An antibody Fv against a DUF4222 domain-containing protein

The target is a DUF4222 domain-containing protein from the Klebsiella/Raoultella group.

Target sequence: MFKLIQRGQVYADSHGWPVLIHSSDDKTVRYWRQGRINTASMDRFQNDFEPLSREEAHQIRAELEQSEHIKKLRAQRAA

Starting Fv, numbered sequentially along each chain: VH: QITLKESGPTLVKPTQTLTLTCTFSGFSLSNPGIGLSWIRQPPGKALEWLASIMGYGRKYYNPSLKSRLTVTKDTSKNQVVLTMTNMDPVDTATYYCARTDIGSHTYWGQGTLVTVSS VL: DIQMTQSPSSLSTSVGDRVTITCRASQDIRKDLAWYQQKPGKAPKLLIYDASKLFSGVASRFSGSGSGTDFTFTISSLQPEDVATYFCQQTRRRPWTFGQGTKLEIK

Backbone model:
């Protein structure tokens, strides 16, 4: 059964690293990983990624968003 | 500069518990995209991944050793601790800690040889 | 568990020669493969990640290629300081497993 994958959800990739969902459609999932957007097929995503628990996601979501904001600021200054 | 160093006993008797500490500098586990792994290498043999702990706290263990391993972190001290119970002579190896990100072990400590014998 | 098989197990060749080492995974690991160099008495050093990407500070004579189950590590022109054992590692599925290594020596 297809589960709804929505912007702002947090998953762990196959290495255990947290990724932040950017967007998805019926074929692909796009997510931020270390400041870059990555794309996975829906099949690969469902086989390789697992959702974080509500507690884990709540704790780290602000940290992930803050880290992405800092990287954007640094990129703007370098430009 | 990123550095990591393993510390702990170098000689352990069979059945004892090994406790190793990795102290690192040049990065922090407060970054959720960074983890720290423990890897060992018996003399003349292949490397074996033991455990990892992520900056956000999730822990992963080699299933073959899971009942014997515990990994914890103290982010403020830049330390990660590995505990391995019921040591046996076959566990004699050099034990490494390594920063883990981008799906790889990007920086390694020098390693510490742990000998398990009577 | 995914087994990683390296070949050859050892290799002896001359300075300036091209060196090729292969690594085969027992299942599809896409590009989740790293190559490490380990000199005697020293810790491993990351050379290549994501099968083909050169890690920061690593000499350009080192390269990697492949995907799926068959991977190749190459030294374009062997240097004296490249005497070491080389390992591949898959990070597709836990436990993350290493190859048995290839010992590289100079004639």
């Amino acid at each position: 059964m297809f589960k709804l994958i929505q912007r702002g959800q947090v998953y762990a990739d196959s290495h255990g690293w947290p990724v932040l969902i950017h967007s998805s459609d019926d074929k692909t999932v796009r997510y931020w990983r270390q400041g870059r957007i990555n794309t996975a097929s829906m099949d690969r995503f469902q086989n390789d990624f697992e959702p974080l628990s509500r507690e884990e996601a709540h704790q780290i979501r602000a940290e992930l968003e803050q880290s992405e904001h800092i990287k954007k600021l640094r990129a703007q200054r370098a430009a | 500069q990123i550095t990591l160093k393993e510390s702990g006993p170098t000689l352990v008797k069979p059945t004892q518990t090994l406790t190793l500490t990795c102290t690192f500098s040049g990065f922090s586990l407060s970054n959720p995209g960074i983890g720290l792994s423990w890897i060992r290498q018996p003399p003349g043999k292949a490397l074996e991944w033991l455990a990892s702990i992520m900056g956000y706290g999730r822990k992963y263990y080699n299933p073959s050793l899971k009942s014997r391993l515990t990994v914890t972190k103290d982010t403020s001290k830049n330390q990660v601790v590995l505990t391995m119970t019921n040591m046996d002579p076959v566990d004699t190896a050099t034990y490494y800690c390594a920063r883990t990100d981008i799906g790889s072990h990007t920086y390694w400590g020098q390693g510490t040889l742990v000998t398990v014998s009577s | 568990d995914i087994q990683m098989t390296q070949s050859p197990s050892s290799l002896s060749t001359s300075v300036g020669d091209r060196v090729t080492i292969t690594c085969r995974a027992s299942q599809d690991i896409r590009k989740d493969l790293a190559w490490y160099q380990q000199k005697p008495g020293k810790a491993p050093k990351l050379l290549i990640y994501d099968a083909s990407k050169l890690f920061s500070g690593v000499a350009s004579r080192f390269s990697g290629s492949g995907s799926g189950t068959d991977f190749t590590f190459t030294i374009s022109s062997l240097q004296p300081e490249d005497v070491a054992t080389y390992f591949c590692q898959q990070t597709r599925r836990r436990p993350w497993t290493f190859g048995q290594g290839t010992k590289l020596e100079i004639k």

All structures and effects on binding described here are computational predictions, not measurements.

Step 1. Following heavy M54I/Y56T, the binder is predicted to bind more weakly than the baseline, the best design so far, which here is the starting Fv. Heavy M54 originally rests against target W17, while heavy Y56 hydrogen-bonds to the backbone of target G16 and covers target P18, L52 and I60. The variant cannot be placed reliably. Threonine may be too short to span that hydrophobic patch, although neither mutation is tested alone. Both are dropped.

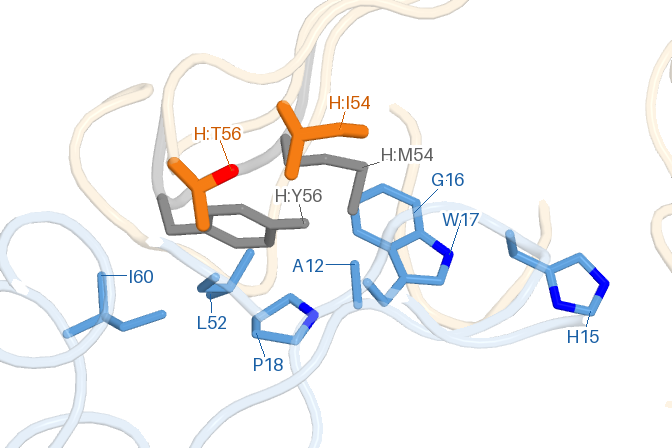
Heavy M54I/Y56T near target G16, W17, P18, L52 and I60, with old side chains in gray, new ones in orange and target residues in blue. Here and below, any dashes link polar atoms that lie close in one sampled model; only those that persist from model to model count as bonds in the text.

Step 2. Heavy G33W/M54Q/T100Y leaves predicted binding about level with the baseline. Where glycine only grazed target W17, heavy W33 lies against target W17, P18, Q34 and L64, and heavy Y100 hydrogen-bonds to target H15. Heavy positions 54 and 100, however, both give up their packing on target W17. The gains and losses may cancel, and the baseline stands.

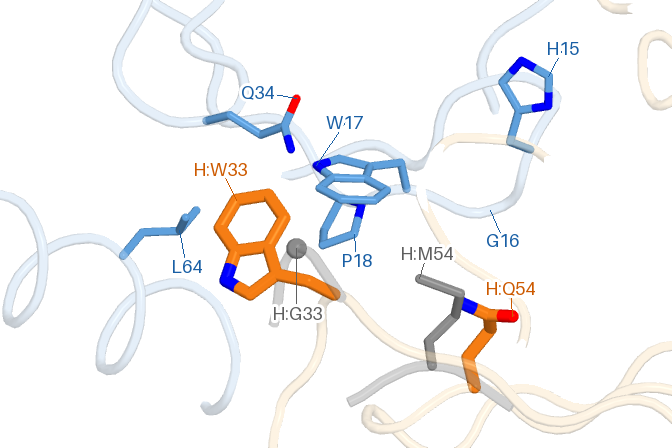
Heavy G33W/M54Q among target H15, G16, W17, P18, Q34 and L64.

Step 3. For heavy I102E/G103S, the computed verdict is neutral. Heavy I102 and G103 sit in CDR-H3 and only brush target W17 and H15, respectively. Such marginal positions might be expected to tolerate change, but the variant has no dependable pose to confirm this. Neither mutation is kept.

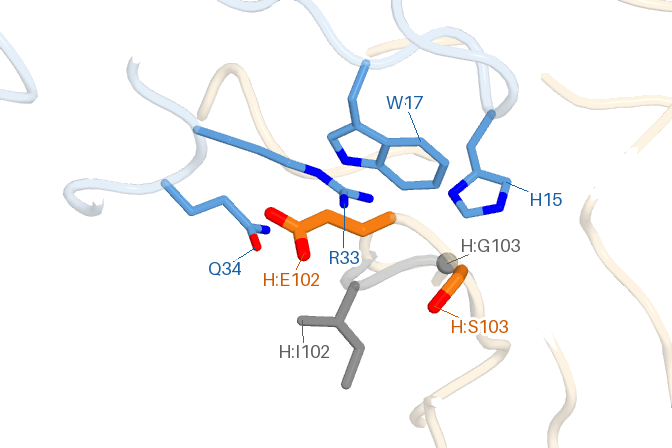
Heavy I102E/G103S, laid onto the earlier pose, with target H15, W17, R33 and Q34.

Step 4. Following heavy T100M and light R94M, the target is expected to be bound less well than by the baseline. Heavy T100 contacts target W17, and light R94 skirts target S14, H15, G16 and E50. Where the methionines would sit is uncertain. Removing a positive charge near target E50 could contribute, but the two effects cannot be separated. The pair is discarded.

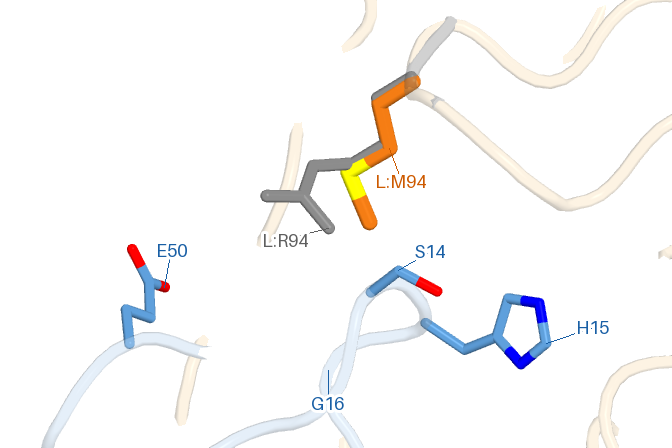
Light R94M, laid onto the earlier pose, with target S14, H15, G16 and E50.

Step 5. Heavy Y56K with light T91D registers a fall in predicted affinity and is set aside. The mutations put charges in place of the ring over target P18, L52 and I60 and the threonine that hydrogen-bonds to target H15. Burying a charge without a partner is generally costly, which is a possible explanation in the absence of a reliable pose.

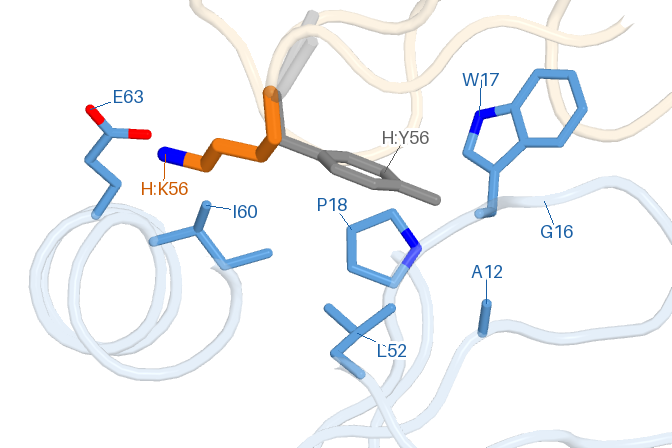
Heavy Y56K, laid onto the earlier pose, near target G16, P18, L52 and I60.

Step 6. Following heavy G33K/Y60P, the binder is predicted to hold the target more weakly. Heavy G33 lies just within reach of target W17, and heavy Y60 leans on target G16. Proline removes that aromatic contact and could distort CDR-H2, while lysine may fit poorly beside the target tryptophan. The modelled complex is too uncertain to decide, and the baseline is unchanged.

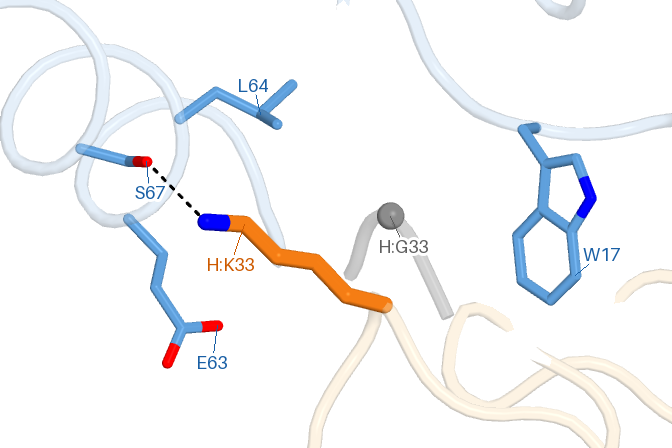
Heavy G33K with target W17, E63, L64 and S67.

Step 7. With light R30Y/T91S, predicted binding is essentially flat. Light R30 has mixed surroundings, forming a salt bridge with target D48 while pressing against the like charge of target R44. Tyrosine would remove attraction and repulsion together, and serine retains a hydroxyl that might still reach target H15. No trustworthy pose supports this reading, and the pair is not retained.

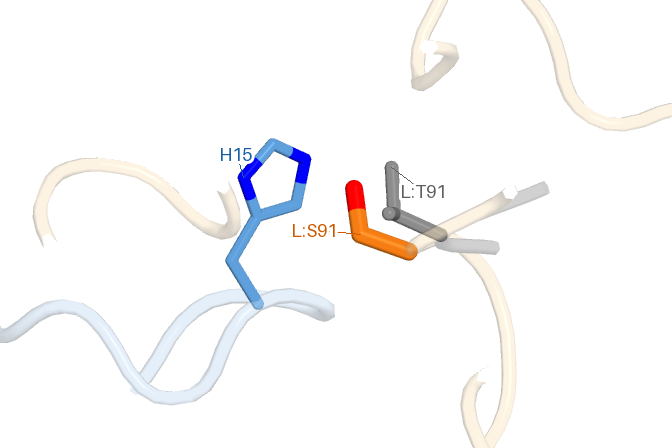
Light T91S beside target H15.

Step 8. The computed verdict on heavy P32L/G33A is little change. In CDR-H1, the proline's contact with target L64 gives way to leucine contacts with target I60 and E63. Alanine, like glycine, hardly reaches target W17. One modest patch of packing appears to replace another, and the baseline stays.

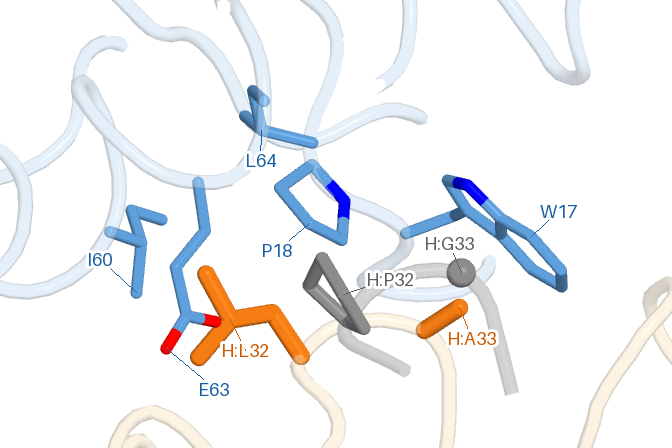
Heavy P32L/G33A near target W17, P18, I60, E63 and L64.

Step 9. Following heavy P32I/G33W/T100Y, the target is expected to be bound far better, and this design becomes the baseline. Heavy I32 keeps the contact with target L64 and adds target E63. Heavy W33 fills the space beside target W17, P18, Q34 and L64. Heavy Y100 preserves packing on target W17 and hydrogen-bonds to the backbone of target H15, although light T91 loses its side-chain bond to that histidine. The same aromatic pair gave no net gain in step 2, so its value seems to depend on having heavy I32, keeping heavy M54, or both.

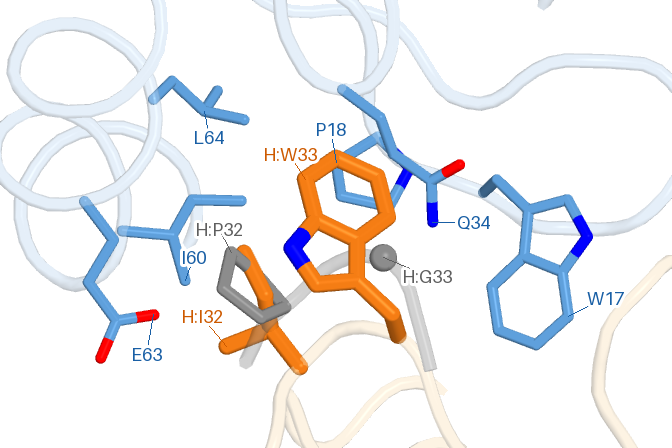
Heavy P32I/G33W among target W17, P18, Q34, E63 and L64.

Step 10. Heavy M54Q with light R94M registers a steep fall in predicted affinity and is rejected. Glutamine gains a hydrogen bond to the backbone of target H15 but abandons the methionine's packing on target W17. In this baseline light R94 bonds to the backbone of target S14 and pairs with target E50, and methionine does neither. Both losses plausibly matter, since each mutation also appears in an earlier variant that fails to improve.

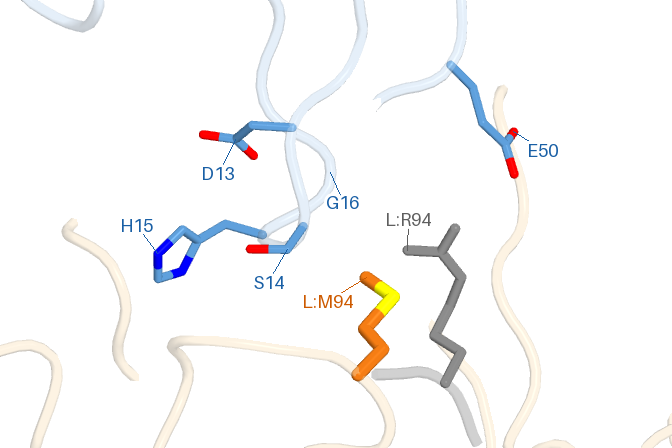
Light R94M near target D13, S14, H15, G16 and E50.

Step 11. Following light T91S/R94H, the binder is predicted to bind more weakly. Light S91 preserves the backbone hydrogen bond to target H15. Light H94, shorter than arginine and largely uncharged, loses both the bond to target S14 and the salt bridge with target E50. The contacts point to the histidine as the likelier cause, and neither mutation goes forward.

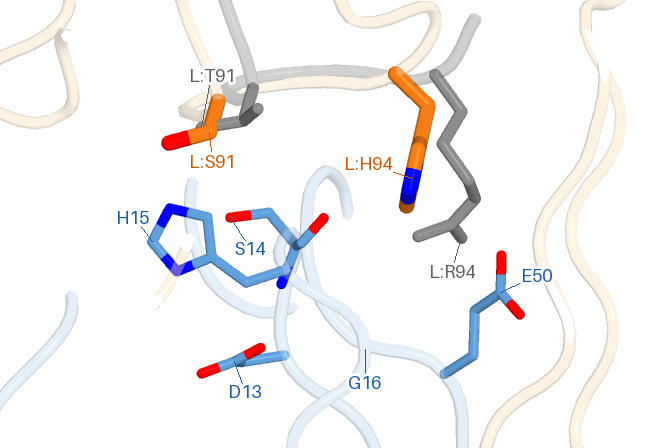
Light T91S/R94H with target D13, S14, H15, G16 and E50.

Step 12. Heavy R58G/D101N sends predicted binding sharply down from the baseline and is discarded. Heavy R58 forms salt bridges with target E50 and E56, bonds to the backbone of target P51 and touches target L52, whereas heavy D101 only grazes target W17. The variant has no credible placement. Deleting the whole arginine side chain is the more obvious suspect, but an effect of asparagine on the shape of CDR-H3 cannot be excluded.

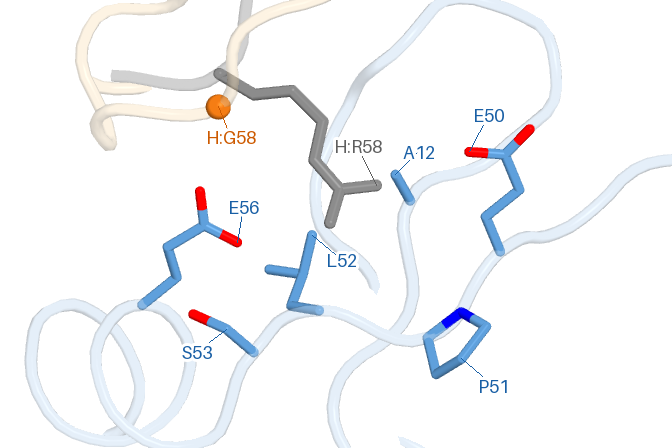
Heavy R58G near target E50, P51, L52 and E56.

Step 13. For heavy I32H with light W96Y, the computed verdict is neutral. Heavy H32 leaves target L64 but gains a hydrogen bond to target E63. Light Y96 exchanges the tryptophan's packing on target H15 for bonds to the backbone of target S14 and H15. Polar contacts seem roughly to repay the lost packing, and the baseline holds.

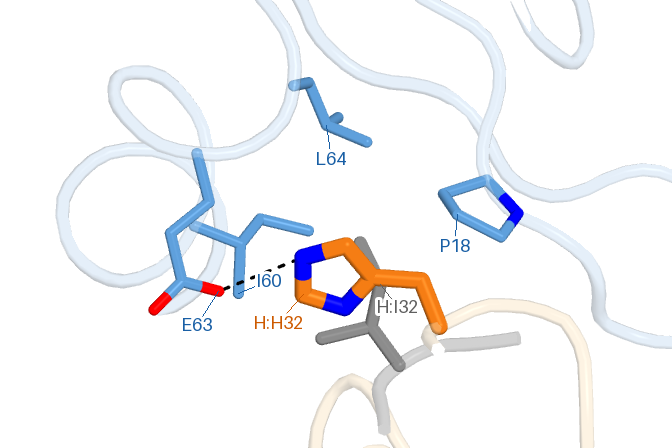
Heavy I32H with target P18, I60, E63 and L64.

Step 14. Following heavy R58F/Y60I and light R30G, the target is expected to be bound about as well as before. Heavy F58 replaces the salt bridges with packing on target A12 and E50, and heavy I60 retains little of the tyrosine's contact with target G16. Light G30 removes a like charge beside target R44, while light R92 loses its bridge to target D48. The charge at heavy 58 thus appears dispensable here, perhaps because ring packing or reduced repulsion compensates. The mutations are not kept.

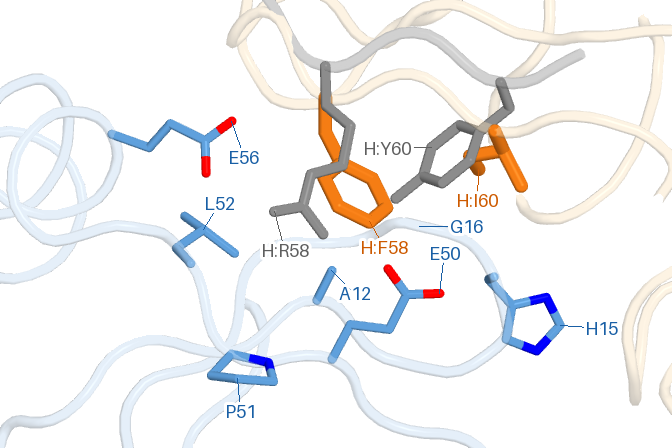
Heavy R58F/Y60I near target A12, H15, G16, E50 and E56.

Step 15. Heavy R58K/I102V registers no clear shift in predicted affinity. Lysine loses the bond to target P51 but keeps the salt bridges with target E50 and E56 and the contact with target L52. Valine, like isoleucine, merely skims target W17. These conservative replacements preserve most of the local chemistry, and the baseline remains.

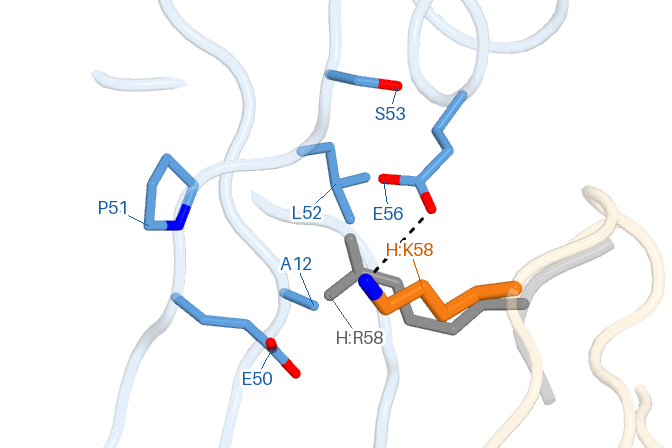
Heavy R58K beside target E50, P51, L52 and E56.

Step 16. Following light T91I/R92Y, the binder is predicted to bind more strongly, and both mutations enter the baseline. Light I91 keeps the backbone hydrogen bond to target H15 and adds packing against it. Light R92 had paired with target D48 while sitting close to the positive target R44. Tyrosine gives up that bridge, lies against target R44 and makes a backbone hydrogen bond with it. Better packing and less repulsion probably help, though the credit cannot be divided.

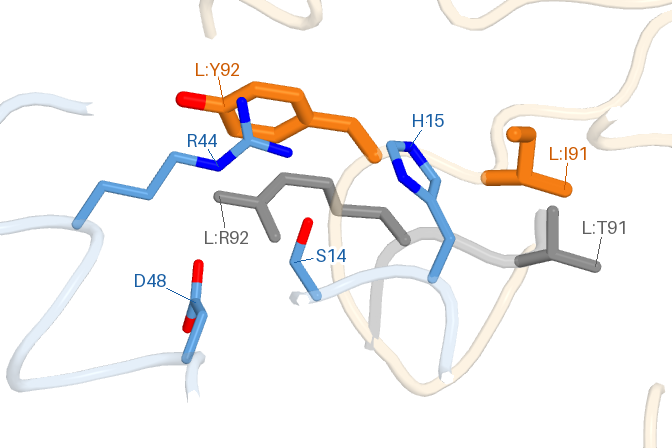
Light T91I/R92Y with target S14, H15, R44 and D48.

Step 17. Heavy L36I with light R30Y moves predicted binding up, giving a new baseline. Neither new residue makes a lasting contact with the target. Tyrosine removes a positive charge near target R44, while elsewhere heavy W33 gains packing on target R33 and heavy I102 settles against target W17 and R33. Charge relief or an indirect adjustment of the heavy loops could be responsible, although replacing light R30 brought no net gain in the combinations of steps 7 and 14.

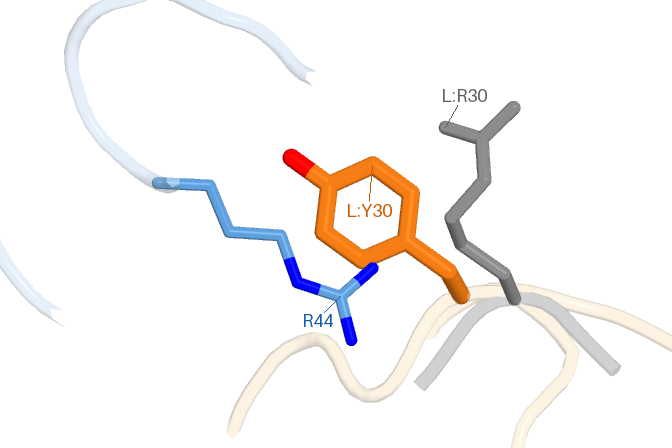
Light R30Y with target R44.

Step 18. For heavy Y100E with light I91S, the computed verdict is a large loss, and the baseline stands. Heavy Y100 bonds to the backbone of target H15 and rests on target W17, while light I91 also engages target H15. The variant yields no reliable pose. Serine at light 91 accompanied milder outcomes in steps 7 and 11, which casts suspicion on the glutamate, though losing the isoleucine's packing may add to the cost.

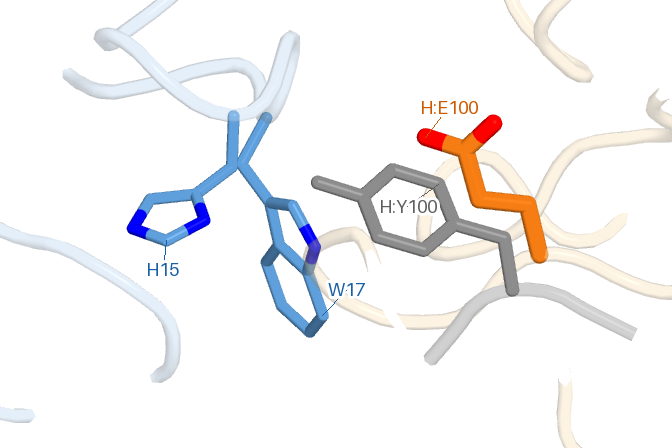
Heavy Y100E near target H15 and W17.

The best design is that of step 17, carrying heavy P32I/G33W/L36I/T100Y and light R30Y/T91I/R92Y. It is predicted to bind far better than the starting Fv, and its interface is modelled with moderate confidence.

Final sequence: VH: QITLKESGPTLVKPTQTLTLTCTFSGFSLSNIWIGISWIRQPPGKALEWLASIMGYGRKYYNPSLKSRLTVTKDTSKNQVVLTMTNMDPVDTATYYCARYDIGSHTYWGQGTLVTVSS VL: DIQMTQSPSSLSTSVGDRVTITCRASQDIYKDLAWYQQKPGKAPKLLIYDASKLFSGVASRFSGSGSGTDFTFTISSLQPEDVATYFCQQIYRRPWTFGQGTKLEIK

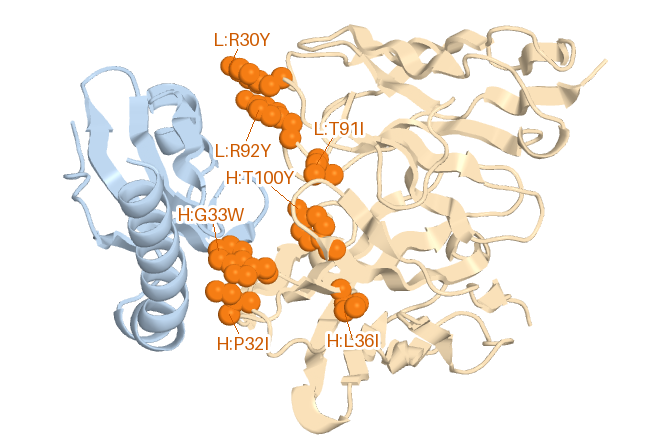
The whole final complex, with the target in pale blue, the binder in pale orange and the side chains that differ from the start as orange spheres.

The predictions favor a binder that surrounds target H15, G16, W17 and P18 with aromatic and hydrophobic side chains and hydrogen-bonds to the backbone there. Heavy W33, Y56 and Y100 supply the rings, heavy M54 and I102 pack against target W17, and heavy I32 extends the contact to the helix bearing target E63 and L64. Light I91 and W96 cover target H15. The support is for combinations, since no mutation is tested alone.

At the charged edges, the predictions favor arginine at light 94, near target S14 and E50, and uncharged tyrosines at light 30 and 92, near target R44. In the final model, light D32 pairs with target R44 and light R93 with target D48. Heavy 58 appears to need a substantial side chain, with arginine, lysine and phenylalanine all accommodated.

The changes to avoid, each seen only in combinations predicted to bind more weakly, are threonine or lysine at heavy 56, glycine at heavy 58, proline at heavy 60, methionine at heavy 100, replacement of light R94, and new charges at heavy 33, heavy 100 or light 91. No variant that gives up heavy M54 improves on its baseline.